# Side-chain replacements in a minibinder against a fibronectin type-III domain-containing protein

The target was a fibronectin type-III domain-containing protein, possibly a single domain of it.

Target sequence: MSVLFTDTMTVYNYHRDPDTEKEIWLRSVVKGVQWSHNKTEVTTSGNVQTESKVESITIDFQRSHGNKPYLPPTEFAKLPEEEAKAYWTLNAKAGQDVMVLGESDKEISRSYKLSDLQDDYQYAVTVTAVSDNRNRPRLKTIKAVGK

Starting binder: QFNYQYDQEQFQAAAASILAAFRERRRRLARGRRRRGRRARRELEEVEAEEAAALLRAQKFFLYYIYQQQQQQ

In silico complex, binder last:
């Protein structure tokens, strides 16, 4: 286990079953990540600087012992719900995947919605960008950004 | 060295998750349709076909991952 990748996160993947069209958020606990809290300064009209908080997450798939296998979002989306539960993904395009710092046992349902999750956790962010750096480096990672 | 072992364990866990999900679906079908002839048999055969396809996909994902690792050496 790498000292740099000691964080645990919980990922909520939006999934629409390709046959039934049922929509659900699938929860997966992902261990061995690096979760960093960053700030980005934005200058607006009138010389006012504001801060935008962003969360940066790095996942080392070669050190993901015990985690479900990651699939690219396009492959994950093709699977029926029962099969998709065996995997996890990071999808920035729909703006519907959420990452939570730590291990969450909350399930998204009619009585507990994604907005409730984001109200209950300080670091529950929507995935806004994903960079897949699994080219020929020795260390294969994916980086995700959330707000 | 540990990369192959990690990948194999992850895809074995995916296969176990798939088997568990289809076992649960079979259990529900058996409760509701154990005594219902041809339609019940056809439904069970469909579940078996879906399970086999899901397991084959898991194997294909694992093989693509291994192939990709060899290409990036």
């Amino acid at each position: 286990m790498s000292v740099l990748f000691t964080d645990t996160m919980t990922v909520y993947n939006y999934h629409r079953d390709p046959d039934t069209e049922k929509e659900i958020w699938l929860r997966s606990v992902v261990k061995g990540v690096q979760w960093s809290h960053n700030k980005t300064e934005v200058t607006t009209s009138g010389n006012v600087q504001t801060e935008s908080k962003v969360e940066s997450i790095t996942i080392d798939f070669q050190r993901s012992h015990g985690n479900k296998p990651y699939l690219p979002p396009t492959e994950f989306a093709k699977l029926p719900e029962e099969e998709a539960k065996a995997y996890w993904t990071l999808n920035a395009k729909a703006g519907q995947d959420v990452m939570v710092l730590g291990e969450s046992d909350k399930e998204i349902s009619r009585s507990y919605k994604l907005s409730d999750l984001q109200d209950d956790y300080q670091y529950a962010v929507t995935v806004t960008a994903v960079s897949d750096n699994r080219n020929r480096p020795r260390l294969k990672t994916i980086k995700a950004v959330g707000k | 060295q540990f990369n192959y072992q990690y990948d194999q364990e992850q895809f074995q866990a995916a296969a176990a998750s798939i088997l568990a999900a289809f076992r649960e679906r079979r259990r529900r079908l058996a409760r509701g349709r154990r005594r219902r002839g041809r339609r019940a048999r056809r439904e069970l055969e469909e579940v078996e076909a879906e399970e086999a396809a899901a397991l084959l996909r898991a194997q294909k994902f694992f093989l693509y991952y291994i192939y990709q690792q060899q290409q990036q050496q």

All structures and effects on binding were computed, not measured.

## Step 1: Q10N, R36G, A40G, Q70L

Replacing four binder residues (Q10N, R36G, A40G, Q70L) left predicted affinity essentially unchanged, and the starting design was kept. Binder Gln10 had lain against target Pro69 and hydrogen-bonded to the Asn67 backbone. The shorter Asn10 bonded to the backbone of target Ser64 and Gly66 instead, suggesting that this loop can accept an amide in more than one way. The other replaced positions had no persistent target contact.

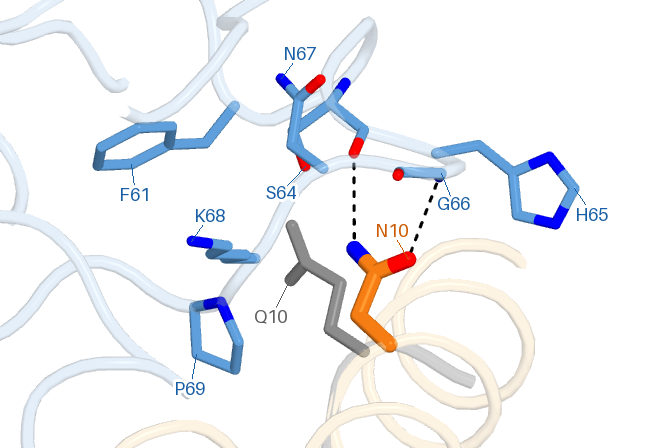
Q10N near target Ser64, Gly66, Asn67 and Pro69, with the old side chain in gray, the new one in orange and target residues in blue. Only one of the repeated predictions is pictured each time, with dashes for its possible hydrogen bonds; the text goes by what most predictions agree on, which may be fewer bonds.

## Step 2: Q10N, F11Y, R33S, A49R

The predicted effect of Q10N, F11Y, R33S and A49R was neutral, so none was retained. Binder Asn10 bonded to the backbone of target Ser64, Gly66 and Asn67 and stayed against Pro69. Binder Tyr11 met that proline as phenylalanine had, its hydroxyl finding no new target partner. Positions 33 and 49 stayed out of the interface.

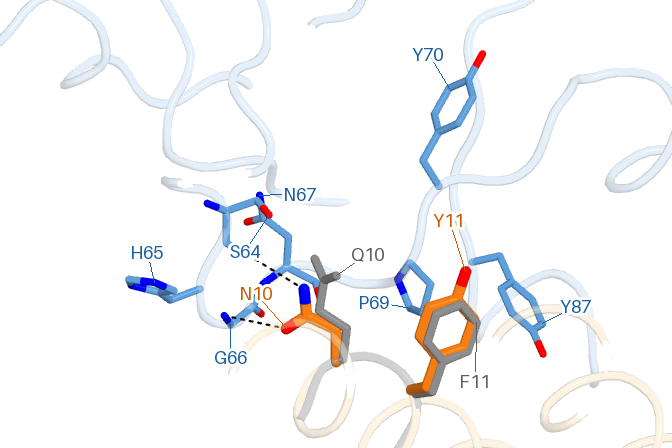
Q10N and F11Y beside target Ser64, Gly66, Asn67 and Pro69.

## Step 3: A14M, R57M, Q70M, Q72A

A14M, R57M, Q70M and Q72A were together computed to be strongly unfavorable and were discarded. The variant could not be placed reliably on the target, so only the old contacts offered clues. Methionine could not reproduce the salt bridge from binder Arg57 to target Glu83, and might crowd the site where binder Ala14 met target Pro69 and Tyr87. Binder Ala72 also lacked the amide that had bonded to the target Arg134 backbone.

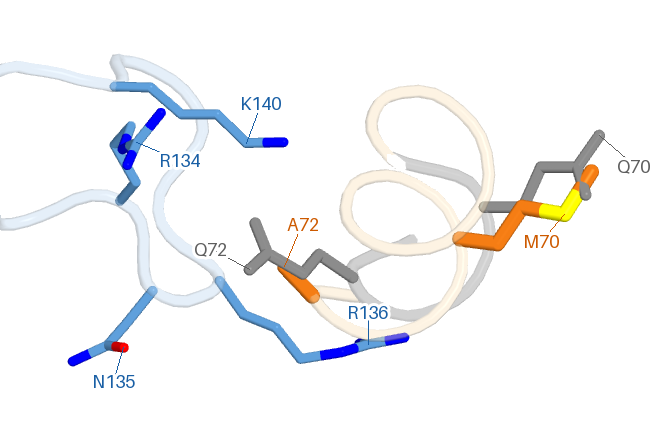
Q72A and Q70M, overlaid on the earlier pose, near target Arg134, Asn135 and Lys140.

## Step 4: V47D, A58L, Y64Q, Q69H

With V47D, A58L, Y64Q and Q69H, the design ranked far lower and was set aside. No dependable binding geometry emerged. Binder Gln69 had hydrogen-bonded to target Lys140, and binder Ala58 had only grazed target Tyr87. Val47 and Tyr64 had no lasting target contact, although polar replacements might have disturbed the binder's own fold. The cause remained unresolved.

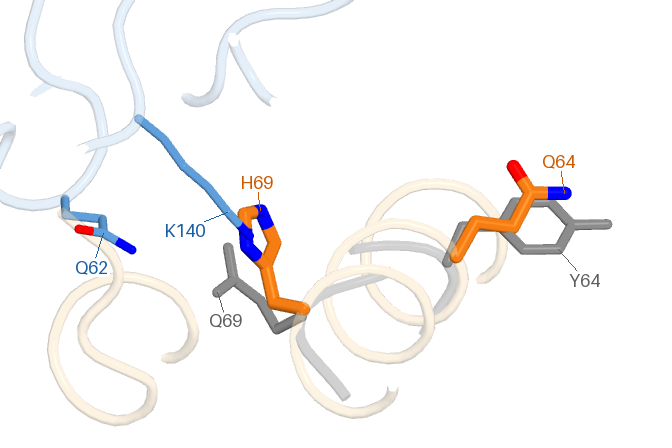
Y64Q and Q69H, overlaid on the earlier pose, with target Gln62 and Lys140.

## Step 5: S17N, F22Y, Q72N

S17N, F22Y and Q72N produced no clear change in predicted affinity and were not adopted. Binder Asn17 preserved the serine's contact with target Ala86, and binder Tyr22 rested against target Glu82, which phenylalanine had only brushed. Binder Asn72 gave up the glutamine's contacts with target Arg134 and Asn135 for one with Arg136. Gains and losses may have offset each other.

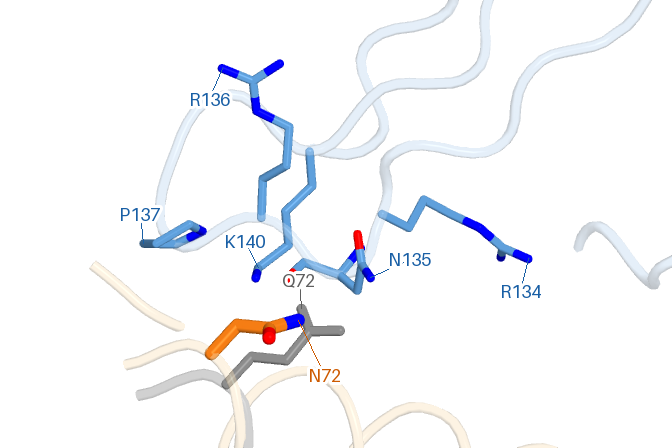
Q72N beside target Arg134, Asn135 and Arg136.

## Step 6: A21L, A54R, Q69D

The combination of A21L, A54R and Q69D was predicted to destabilize the complex severely and was dropped. Its placement was too uncertain to assign contacts. Binder Ala54 had sat against target Glu83, and binder Ala21 at the edge of Glu82. Arginine would complement these acidic residues in charge, but there may have been too little room for it, or for leucine.

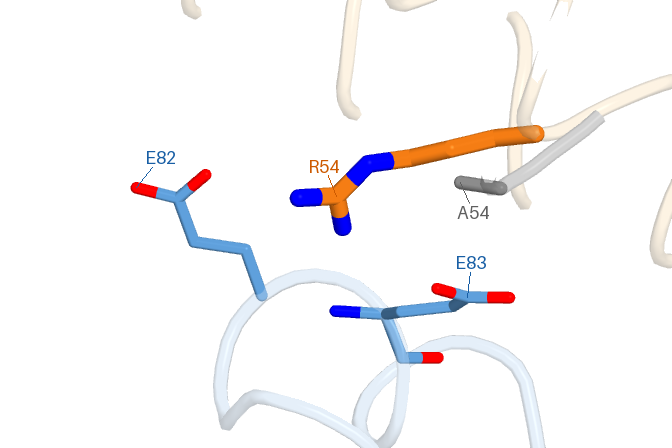
A54R next to target Glu82 and Glu83.

## Step 7: R25A, A58N, Q69N

After R25A, A58N and Q69N, the design ranked about level with the best design so far, which stayed in place. The salt bridge from binder Arg25 to target Glu82 disappeared, and binder Asn69 lost the glutamine's hydrogen bond to target Lys140. Binder Asn58 gained a bond to target Tyr87. Either the lost interactions were dispensable or new contacts compensated for them.

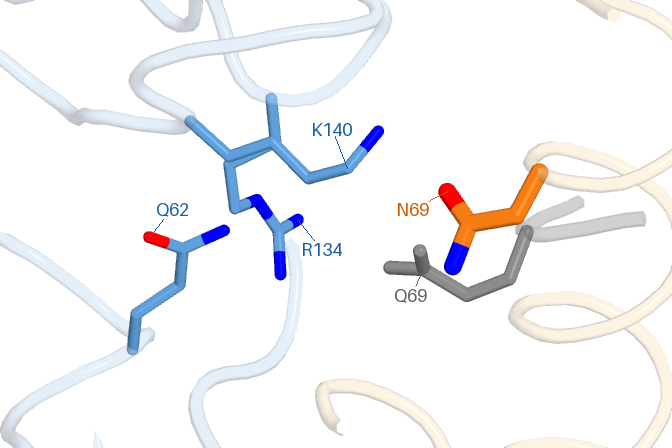
Q69N near target Arg134 and Lys140.

## Step 8: A54N, F61M, Q73Y

A54N, F61M and Q73Y sharply decreased predicted affinity and were rejected. The modelled complex was ill-defined. Binder Phe61, on the second helix, had nestled against target Leu71 and Tyr87, and flexible methionine may fill that hydrophobic site less well than a flat ring. Asn54 also added bulk to the binder where alanine had met target Glu83.

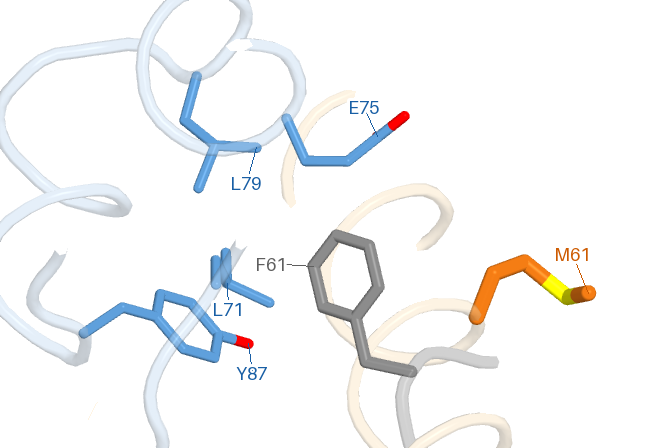
F61M, overlaid on the earlier pose, with target Leu71, Glu75, Leu79 and Tyr87.

## Step 9: Y6F, Q72I, Q73L

Y6F, Q72I and Q73L were computed to be neither favorable nor unfavorable, and the starting design remained. Binder Phe6 kept the tyrosine's contact with target His65 but not those with Gln62 and Arg63. Binder Ile72 met target Pro137 in place of Arg134 and Asn135, while Leu73 found no stable partner. The hydrogen bond from binder Gln72 again appeared dispensable.

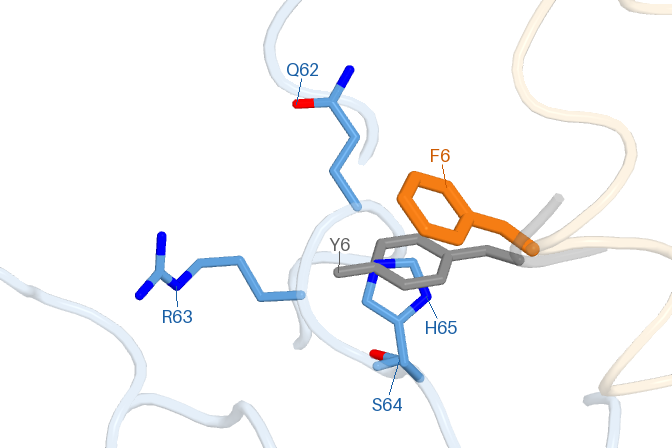
Y6F beside target Gln62, Arg63, Ser64 and His65.

## Step 10: D7Y, S17A, F61Q

For D7Y, S17A and F61Q, the predicted effect was strongly negative, and none was kept. No binding mode could be assigned with confidence. Binder Asp7 had made no sustained target contact, and Ser17 had lain against target Ala86. The likeliest cause was the polar glutamine at binder position 61, a poor substitute for a ring against target Leu71 and Tyr87, though it was not tested alone.

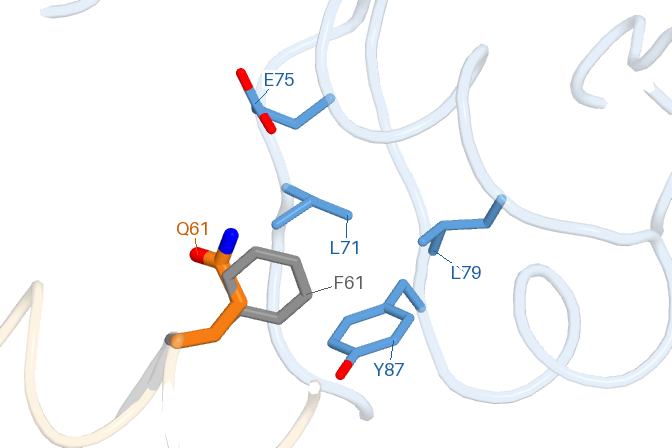
F61Q with target Leu71, Glu75, Leu79 and Tyr87.

## Step 11: Y6S, F11W, A21H, F61Y

A variant carrying Y6S, F11W, A21H and F61Y ranked lower and was not carried forward. Binder Ser6 traded the ring's contacts with target Gln62, Arg63 and His65 for a hydrogen bond to the target Phe61 backbone. Binder Trp11, His21 and Tyr61 extended their contacts to target Tyr87, Glu82 and Glu75, respectively. However, binder Gln10 lost its backbone bond and Arg25 its salt bridge, suggesting that the larger side chains displaced useful interactions.

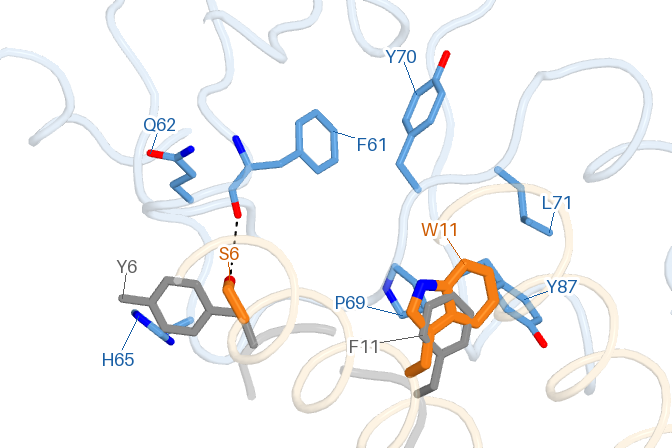
Y6S and F11W near target Phe61, Gln62, His65, Pro69 and Tyr87.

## Step 12: Y6Q, F22H, R57F

Predicted affinity fell steeply with Y6Q, F22H and R57F, which were discarded. The binder's position on the target became uncertain. Its Phe57 could not pair with the charge of target Glu83, and its Gln6 offered no ring to the target loop from Gln62 to His65. Either loss could have contributed, as could the change at binder position 22, on the fringe of target Glu82.

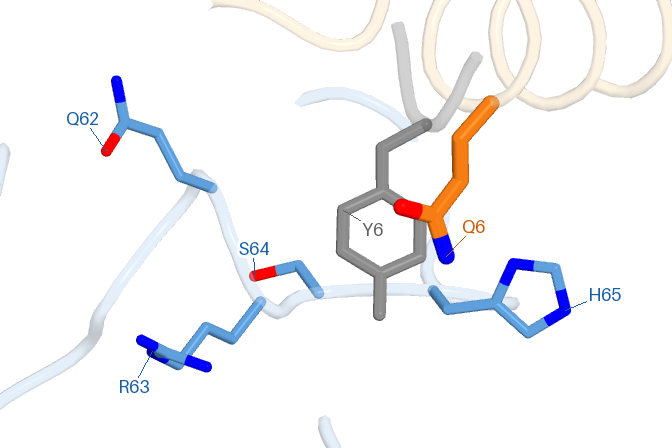
Y6Q, overlaid on the earlier pose, beside target Gln62, Arg63, Ser64 and His65.

## Step 13: Y6V, A21Y, R57Q

Y6V, A21Y and R57Q were predicted to destabilize the complex greatly, so the best design so far stood. Again, no credible bound arrangement was obtained. Glutamine at binder position 57 is polar but uncharged and could not restore the salt bridge to target Glu83. The binder's missing ring at position 6 and added bulk near target Glu82 were other possible causes.

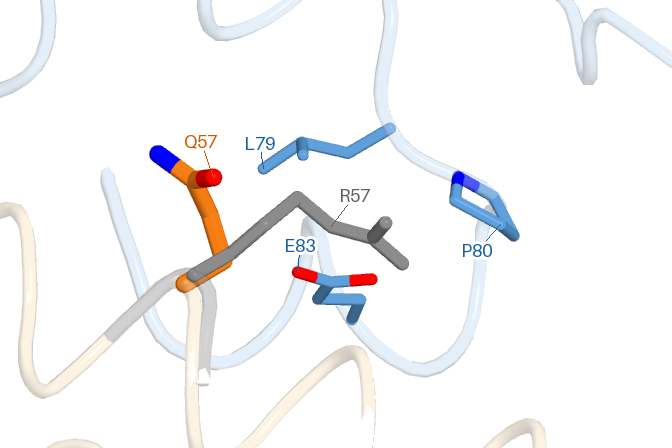
R57Q, overlaid on the earlier pose, with target Leu79, Pro80 and Glu83.

## Step 14: S17N, A21N, F22Y

S17N, A21N and F22Y increased predicted affinity, and this variant became the best design so far. Where alanine had only skimmed target Glu82, binder Asn21 lay against it and hydrogen-bonded to its backbone. Binder Asn17 and Tyr22 contacted target Ala86 and Glu82, as in step 5, while binder Arg25 lost its salt bridge. Comparison with that neutral step pointed to the compact amide of Asn21, although step 5 had also included Q72N.

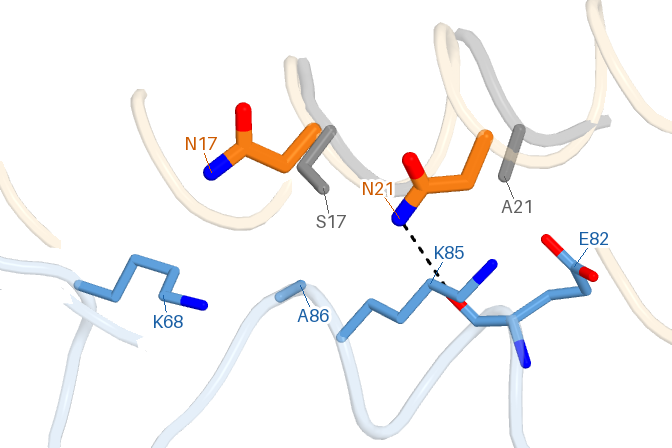
A21N and S17N beside target Glu82, Lys85 and Ala86.

## Step 15: E50Q, R57L, A58S, Q69L

Added to the step 14 design, E50Q, R57L, A58S and Q69L had a large negative predicted effect and were dropped. The model gave no trustworthy contacts. Binder Gln50 removed a charge that had been close to target Asp19, and Gln69 had already lost its stable target contact. Losing the salt bridge from binder Arg57 to target Glu83 was the more plausible cause, as every variant lacking that arginine had ranked far lower.

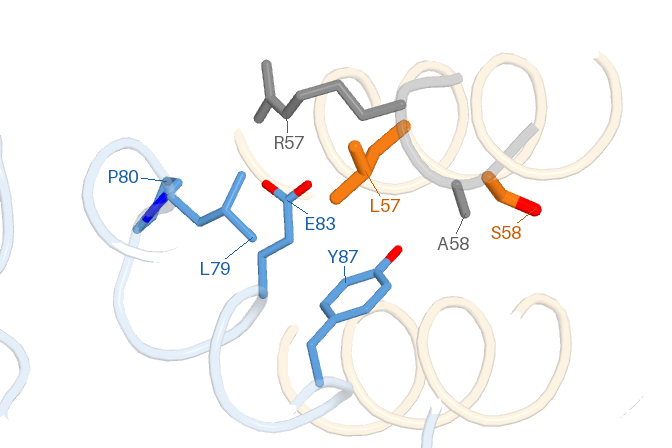
R57L and A58S, overlaid on the earlier pose, near target Leu79, Glu83 and Tyr87.

## Step 16: I18V, E50Q, A58H, Q72K

The set I18V, E50Q, A58H and Q72K was computed to be highly unfavorable and was not retained. Binder His58 contacted target Leu79 and hydrogen-bonded to Glu83 and Tyr87, while binder Lys72 met target Asn135. However, binder Asn17 and Val18 lost contact with target Ala86, Asn21 with Glu82, and Gln50 with Pro80. The bulkier histidine or shorter valine may have unseated the binder's first helix.

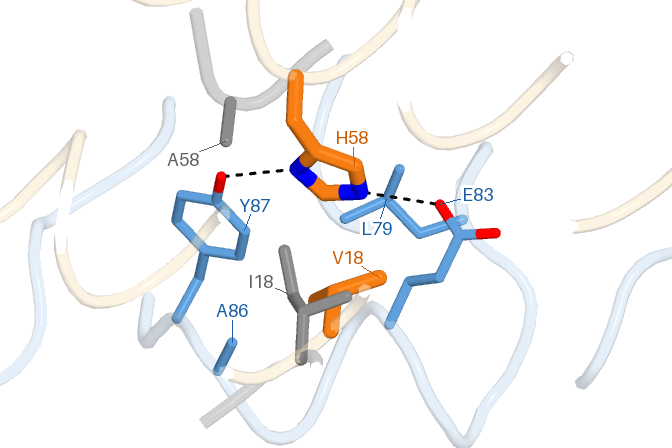
A58H and I18V with target Leu79, Glu83, Ala86 and Tyr87.

## Step 17: Q5F, E9D, R25K, E50L

With Q5F, E9D, R25K and E50L, the design ranked higher and replaced the step 14 design as the best design so far. The binder shifted on the target. Its Phe5 lay along the target loop from Phe61 to Ser64, where glutamine had made no lasting contact, and its Lys25 restored a salt bridge to target Glu82. Binder Leu50 removed the like charge near target Asp19, while Asp9 had no persistent partner. Added ring contact and better charge matching probably helped, but their contributions were not separated.

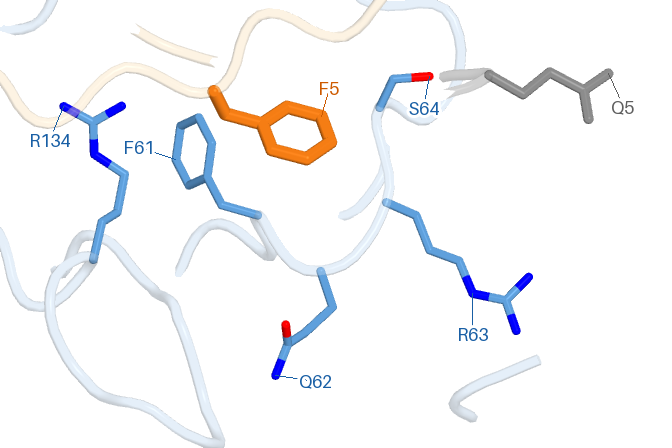
Q5F beside target Phe61, Gln62, Arg63 and Ser64, with the old binder overlaid on the new pose.

## Step 18: D7S, Y22W, F61Y

D7S, Y22W and F61Y decreased predicted affinity relative to the step 17 design and were not kept. Binder Trp22 reached target Glu83 as well as Glu82, and binder Tyr61 added a hydrogen bond to target Glu75 while remaining against Leu71 and Tyr87. Binder positions 7 and 10 lost touch with target Ser64. These contacts did not clearly explain the decline, although both variants containing F61Y ranked lower.

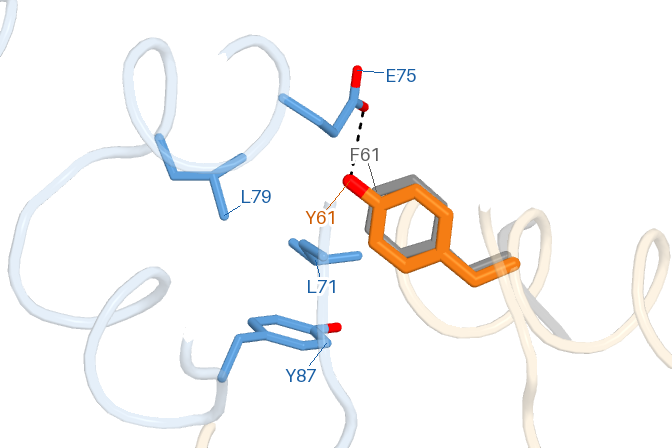
F61Y with target Leu71, Glu75, Leu79 and Tyr87.

## Final design and target preferences

The step 17 design was the best overall and ranked higher than the start, with a confidently predicted interface. It carried Q5F, E9D, S17N, A21N, F22Y, R25K and E50L.

Final binder: QFNYFYDQDQFQAAAANILANYREKRRRLARGRRRRGRRARRELEEVEALEAAALLRAQKFFLYYIYQQQQQQ

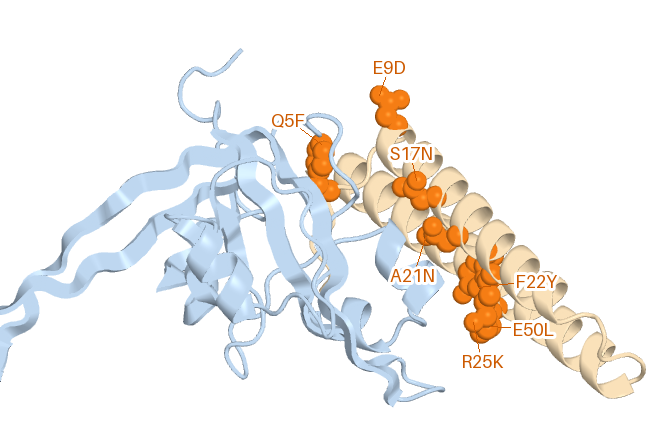
The final complex, with the target in pale blue, the binder in pale orange and side chains that differ from the start as orange spheres.

Because replacements were always made in groups, preferences at individual positions remained inferences. On the binder's second helix, the predictions favored arginine at position 57 to pair with target Glu83, phenylalanine at 61 against target Leu71 and Tyr87, and a small alanine at 54.

On the first helix, they favored an amide at position 10 for the backbone around target Asn67, alanine at 14 against target Pro69 and Tyr87, and isoleucine at 18 against target Ala86. Target Glu82 was best matched by binder Asn21 and Tyr22, with positive charges from Lys25 and Arg28. In the binder's N-terminal loop, aromatic rings were favored: in the final model, Phe5 covered target Phe61 to Ser64, Tyr4 met target Leu71 and Pro72, and Tyr6 met target Pro69 and Tyr87.

The predictions argued against removing the charge at binder position 57, replacing Phe61, losing the ring at 6, or placing bulky side chains at 21, 54 and 58. Additional contacts did not reliably raise predicted affinity, particularly when the first helix lost its hold on the target.